# Mutating a minibinder against SoxY

SoxY is a carrier protein of bacterial thiosulfate oxidation, taken here from a candidate-phyla bacterium.

Target sequence: MAGRGGDRDVTRRSMLGAFGAAGVAAVAGGALGLGGVRAAAAQTLGQNEPLDAALKRVFGGRPMKDGSGMVKLDVPLIAENGSVVPVSVEVSTPMTPQSYVKHIYIVADKNRIPIVTRVALTPDSGQAYMGANIRLGETTDVRAVVEQSDGTLLAVKREVKVTVGGCGG

The binder has 67 residues and starts as: GLELLAREFSGNNVTMHFQAGNSRFEIEFDPEALSQIMEVQVGLDTEDGPVEPTFSQSELRQIVRNA

The predicted pose of the binder on its target:
Amino acid sequence: MAGRGGDRDVTRRSMLGAFGAAGVAAVAGGALGLGGVRAAAAQTLGQNEPLDAALKRVFGGRPMKDGSGMVKLDVPLIAENGSVVPVSVEVSTPMTPQSYVKHIYIVADKNRIPIVTRVALTPDSGQAYMGANIRLGETTDVRAVVEQSDGTLLAVKREVKVTVGGCGG
Amino acid sequence: GLELLAREFSGNNVTMHFQAGNSRFEIEFDPEALSQIMEVQVGLDTEDGPVEPTFSQSELRQIVRNA
């Protein structure tokens, strides 16, 4: 008789260091007895904050290069339904252990949490592509930020004009 | 197919670790941002050919809820 746990049995992995269940605040305690408590605030990807602050925290002030030669951000010029805005990001580059796209971020500048989501890829992914249908409440820039394995950041953005009453479609 | 290997909570974010064939990828977001996501898809070139795992908002919400 199986118990009612019904979990994915994450612990079946027996992998060390899978202590994510402790939550964000727990990071501050153990190793920090040496000089004070270090809050884990820098680990948060998406939170209610200005985009520039989030990018500085995540990327450490690294410059963002124009990605338009390599990164294809496909969004509508006009989104007639702001509740479901298609976004796709494709990066034209080989995916090898020596050089690959490590992260693709989708950012909606005027959303309450501007960094909407991130995917992490490996060389085994074979291609660098993500898509999403996201909600935009108003006209905003949408951006793709691509982090390559060497730390290079590429960015592309486009304004999406949102039509709030496009009942016809 | 597609398998969810693990969920990881760090800060306000959930990181979901997936595998499709030999390809691993992760999707990361703040659960509060989930209302902003109707669907997410990732393109992968697997040994069995290209695939595009796709996750609806309800599927993502269920994975977070089962934490």

The site centers on two SoxY strands, Val116 to Ala120 and Tyr129 to Ile134, and the loops around them. The binder's third and fourth strands pair with these through backbone hydrogen bonds. All structures and effects on binding described here are computed, not measured. Each variant is made from the working design, the best so far, and compared with it.

## Q41R

The predicted effect of Q41R is to strengthen binding greatly. In the binder's fourth strand, Gln41 lies against target Tyr129 and Gly131. Arginine keeps the backbone pairing with Gly131, rests on target Ala132, and hydrogen-bonds to target Asn133 and the Val87 backbone. Its length and multiple hydrogen-bond donors probably let it reach partners that glutamine misses. Q41R enters the working design.

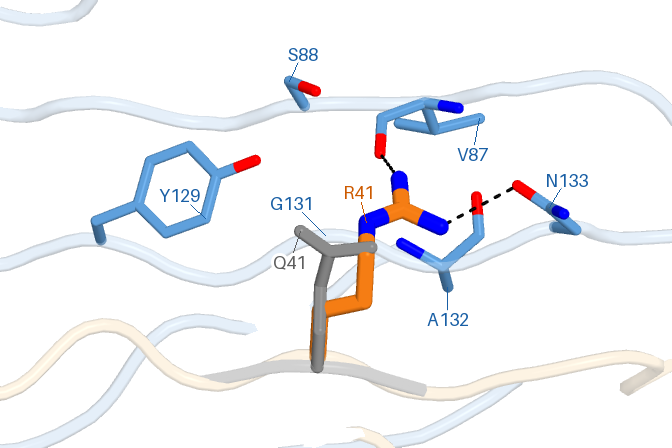
Q41R, with the old side chain gray, the new one orange, and target residues including Val87, Gly131 and Asn133 blue. The close-ups each come from a single predicted structure, whose polar contacts are dashed; only those that persist from model to model count as bonds in the text.

## L4W, R41F and E52S

Consider L4W, R41F and E52S together: they are predicted to hurt binding badly. Trp4 in the first strand gains contact with target Met15, Ala26 and Val27, while loop residue 52 loses target Tyr129. Phe41 lies along target Tyr129 to Gly131 but cannot make arginine's side-chain hydrogen bonds, a plausible share of the loss.

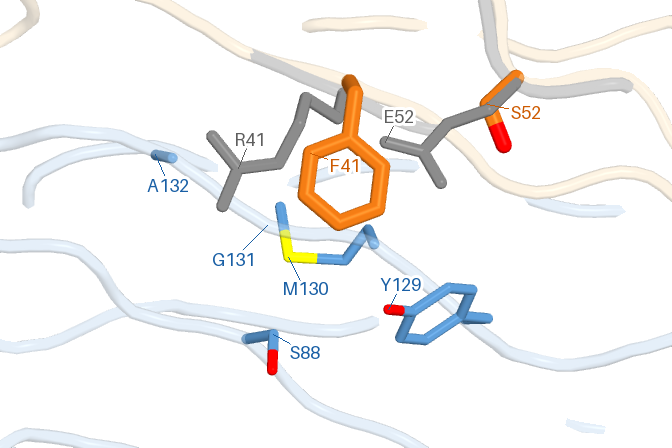
R41F and E52S near target Ser88 and Tyr129 to Ala132.

## N13H, E39H and R41M

The binder is changed by N13H, E39H and R41M, and a large computed impairment follows. His13 still touches target Leu45 but loses the hydrogen bond to its backbone, whereas His39 preserves the contacts with target Asn133. Met41 lacks arginine's polar tip and its bonds, which may contribute, although the three effects cannot be separated.

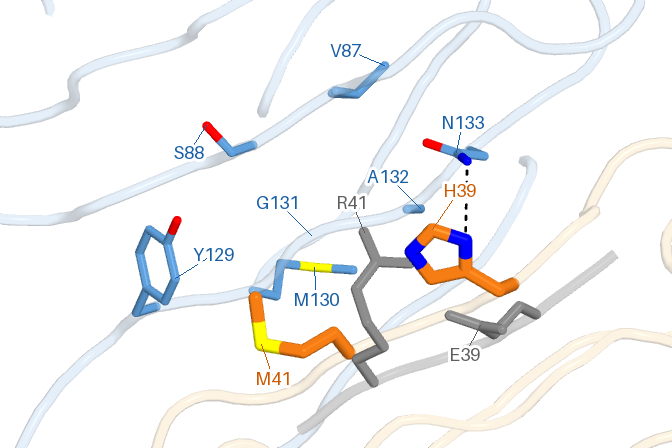
R41M and E39H near target Val87, Tyr129, Gly131 and Asn133.

## E32D

Against the working design, E32D is predicted to give a poorer binder. Glu32, in the first helix, only grazes target Arg112 and Ile113. Asp32 gains a backbone hydrogen bond to Arg112, but the binder shifts and its Phe29 leaves target Thr117, which may outweigh the gain.

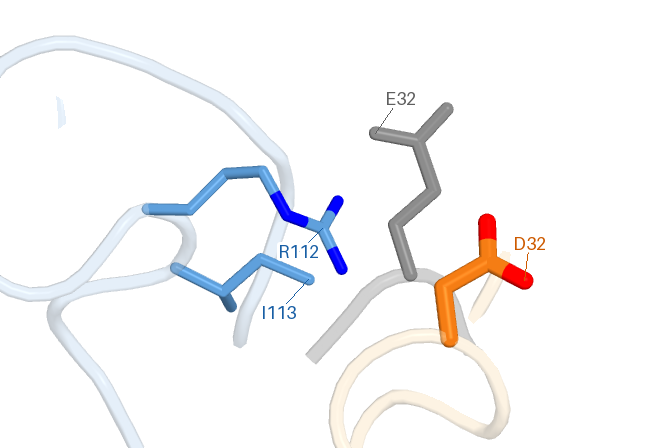
E32D beside target Arg112 and Ile113.

## Q36D

With Q36D, predicted affinity improves. Gln36, also in the first helix, contacts target Asn111 and Ile113 and pairs with the backbone of target Arg135. Aspartate gives up the first two, keeps the pairing, and settles against Arg135 in a salt bridge. Matching that positive charge is the likely benefit, and Q36D joins the working design.

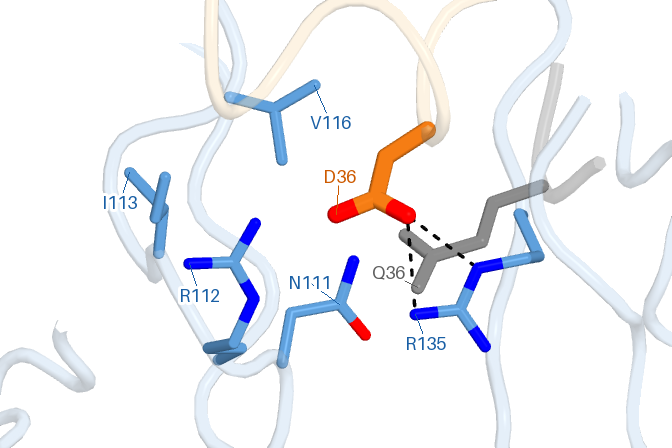
Q36D among target Asn111, Ile113 and Arg135.

## R7V

In the R7V variant, modelled recognition of SoxY about equals that of the working design. Neither side chain at this first-strand position makes a lasting target contact. The working design is unchanged.

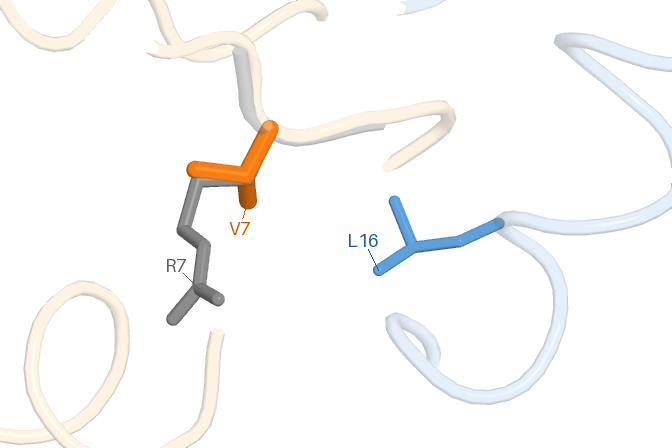
R7V, shown with target Leu16.

## F9K

What F9K is expected to do to binding is weaken it. Phe9, in the first strand, rests on target Ala28, whereas lysine finds no stable partner. Losing a hydrophobic side chain may cost packing, either against SoxY or within the binder.

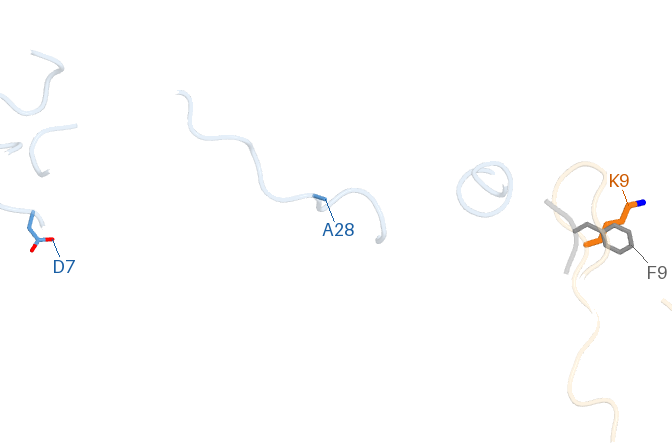
F9K, shown with target Asp7 and Ala28.

## R41N

Take R41N next, which hurts predicted binding. Asparagine holds on to target Gly131 but loses target Val87, Ala132 and Asn133. As a single mutation, it supports the inference that polarity is insufficient here without arginine's reach.

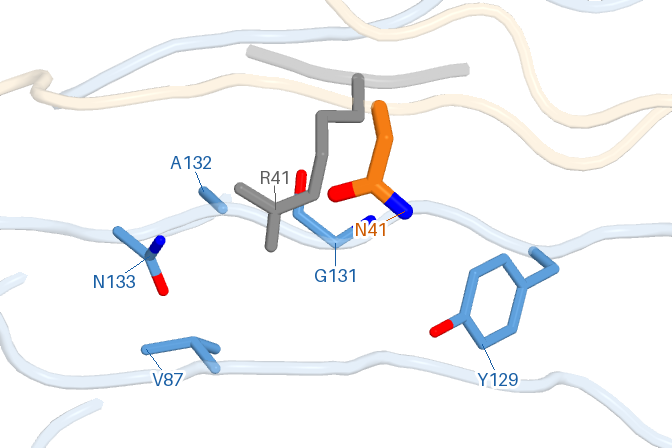
R41N near target Val87, Gly131, Ala132 and Asn133.

## L4A

When the binder receives L4A, a severe impairment of binding is predicted. Leu4 has no persistent target contact in the working design, and alanine merely brushes target Ala18. These contacts do not explain so large a loss.

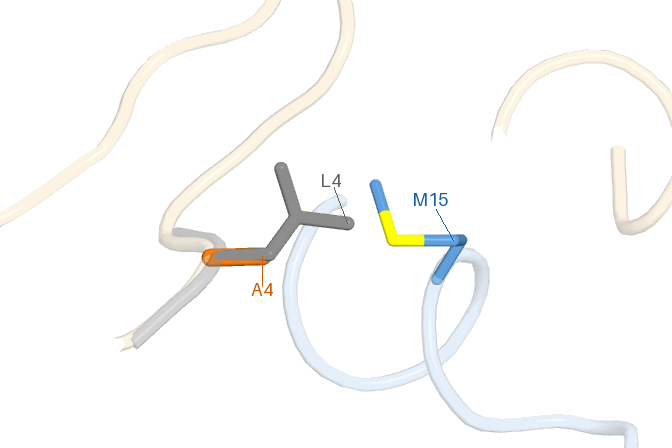
L4A, shown with target Met15.

## Q57A

Compared with the working design, Q57A is predicted to make a weaker binder. Gln57, in the second helix, lightly touches SoxY's terminal Gly169, and alanine does not. So faint a contact is an uncertain explanation.

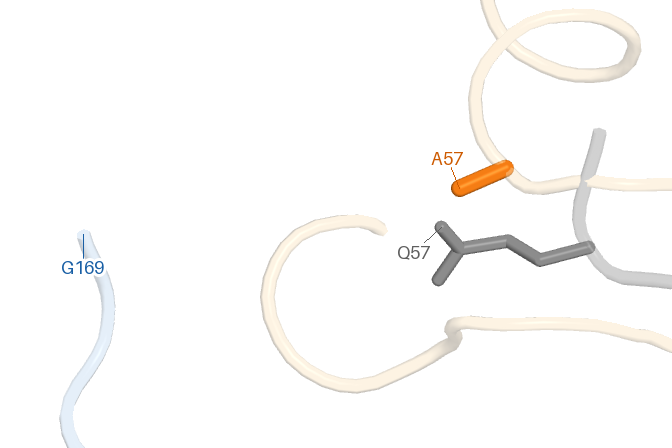
Q57A, shown with target Gly169.

## S10D, I37N and R41Q

With S10D, I37N and R41Q, computed affinity falls sharply. The binder cannot be placed reliably, so its new contacts are unknown. Beforehand, Ser10 has no regular partner, Ile37 sits against target Val116, and Arg41 supplies its hydrogen bonds. Losing either of the latter interactions could matter.

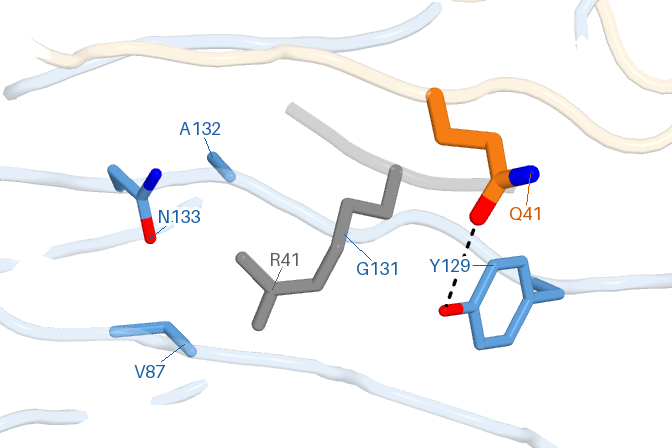
R41Q, shown with target Val87, Gly131 and Asn133.

## E8K, Q57S and A67L

In the variant carrying E8K, Q57S and A67L, predicted recognition is poorer than in the working design. Position 8 stays off the interface, Ser57 loses the light touch on target Gly169, and the binder's terminal Leu67 just reaches target Phe19. These marginal contacts identify no clear cause.

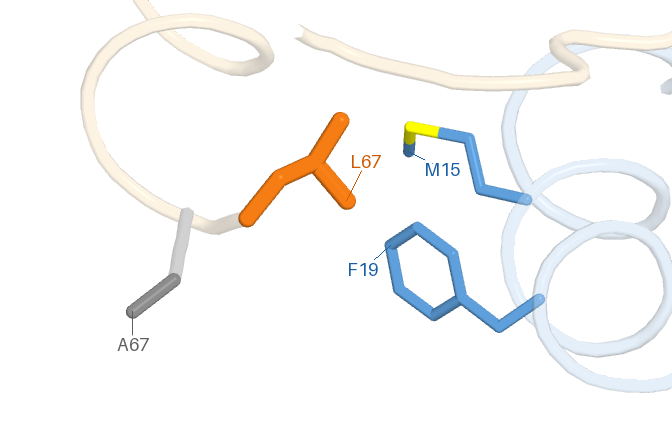
A67L, shown with target Met15 and Phe19.

## L4I, A33V and I37V

The modelled effect of L4I, A33V and I37V is to weaken binding greatly. Position 4 remains without a firm partner, while Val33 and Val37 still meet target Ile113 and Val116, respectively. Nearby, however, binder Glu28 and Phe29 lose their hold on target Thr117. Altered side-chain shapes may disturb the strand pairing, though no single mutation can be blamed.

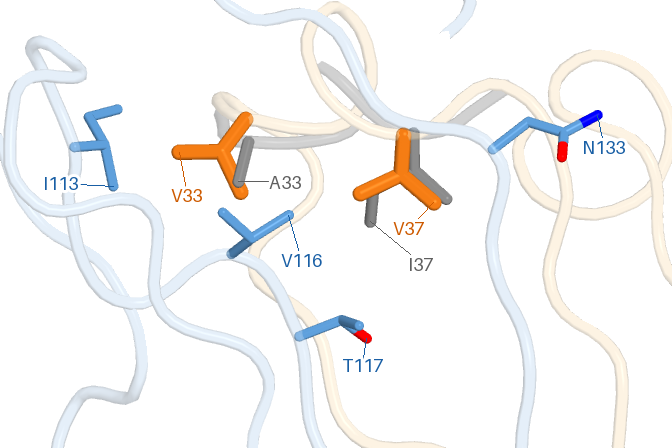
A33V and I37V near target Ile113, Val116 and Thr117.

## R7V, S23V and P31E

Now consider R7V, S23V and P31E, which together help predicted binding. In the third strand, Ser23 hydrogen-bonds to the backbone of target Asp124; valine instead nestles against target Asp124 and Ser125. Positions 7 and 31 make no sustained target contact before or after. Since R7V alone changes little, the new packing or an indirect effect of replacing proline in the first helix may be responsible. All three mutations enter the working design.

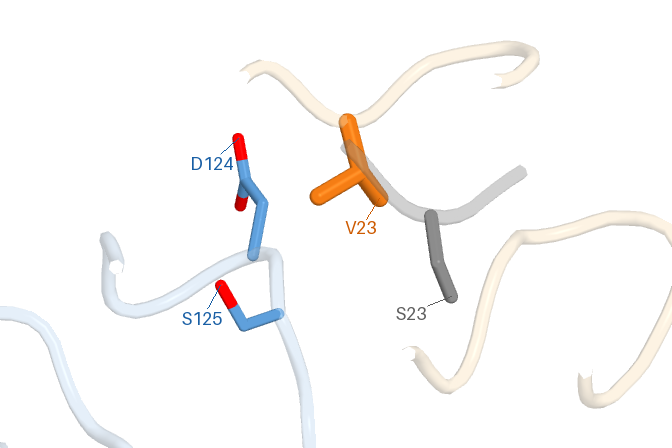
S23V beside target Asp124 and Ser125.

## M38E

The binder is changed by M38E, with essentially no net effect on computed binding. This fourth-strand position retains its contacts with target Val84 and Asn133 and adds a hydrogen bond to Asn133. The cost of taking a carboxylate partly out of water may cancel that gain. Met38 stays.

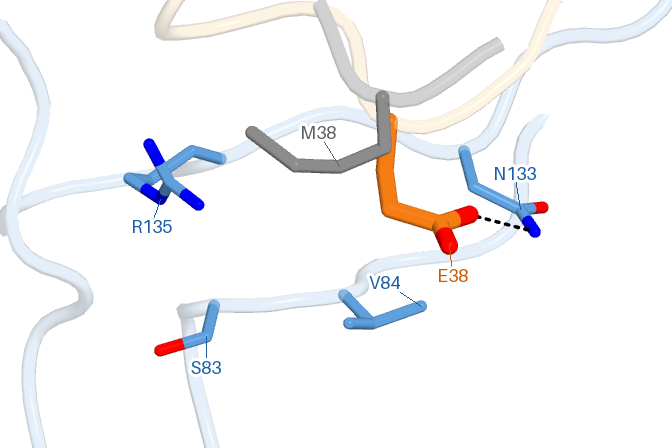
M38E among target Ser83, Val84, Asn133 and Arg135.

## F9L, S10N and N66Q

Against the working design, F9L, S10N and N66Q are predicted to leave binding about the same. Position 10 trades a glancing contact with target Ala42 for one with Gln43, and positions 9 and 66 do not consistently touch SoxY in either design. The mutations are not carried forward.

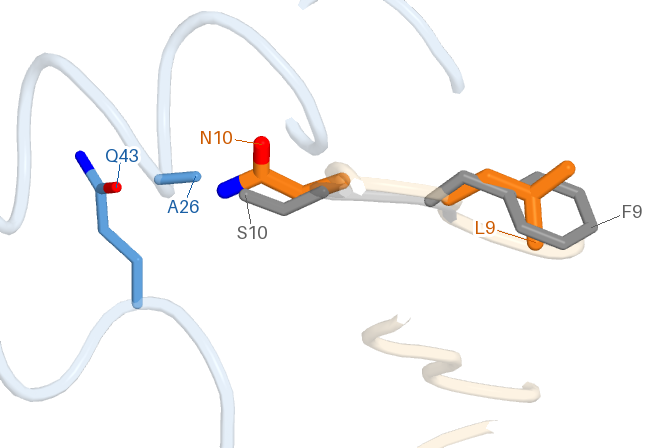
S10N and F9L, shown with target Ala26 and Gln43.

## The resulting design

The best design combines R7V, S23V, P31E, Q36D and Q41R. It is predicted to bind far better than the start, with a confidently modelled interface.

Final sequence: GLELLAVEFSGNNVTMHFQAGNVRFEIEFDEEALSDIMEVRVGLDTEDGPVEPTFSQSELRQIVRNA

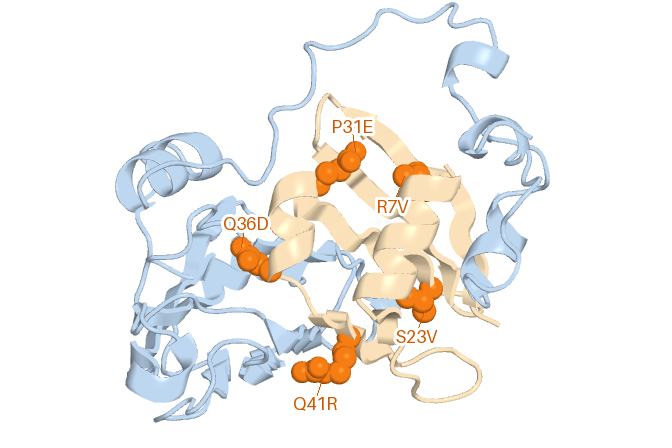
The whole final complex, with SoxY pale blue, the binder pale orange, and side chains that differ from the start as orange spheres.

## What SoxY wants from a binder

The predictions favor a binder that pairs with both target strands. Binder positions 26 and 28 bond to the backbones of target Ala120 and Arg118, while positions 38, 39, 41 and 43 follow target Asn133, Gly131 and Tyr129.

On this framework, the clearest preferences are arginine at 41, reaching target Val87 and Asn133, and aspartate at 36, facing target Arg135. Binder Glu28 and Glu32 likewise meet target Arg118 and Arg112. Hydrophobic packing comes from binder Val23, Phe29, Ala33 and Ile37, although their individual contributions are not isolated. Position 38 accepts either methionine or glutamate.

The predictions disfavor replacing binder Arg41, shortening Glu32, placing lysine at 9, or trimming Leu4 or Gln57 to alanine. Even conservative hydrophobic swaps at 4, 33 and 37 fare badly in combination, so the predictions favor preserving shape as well as chemistry there.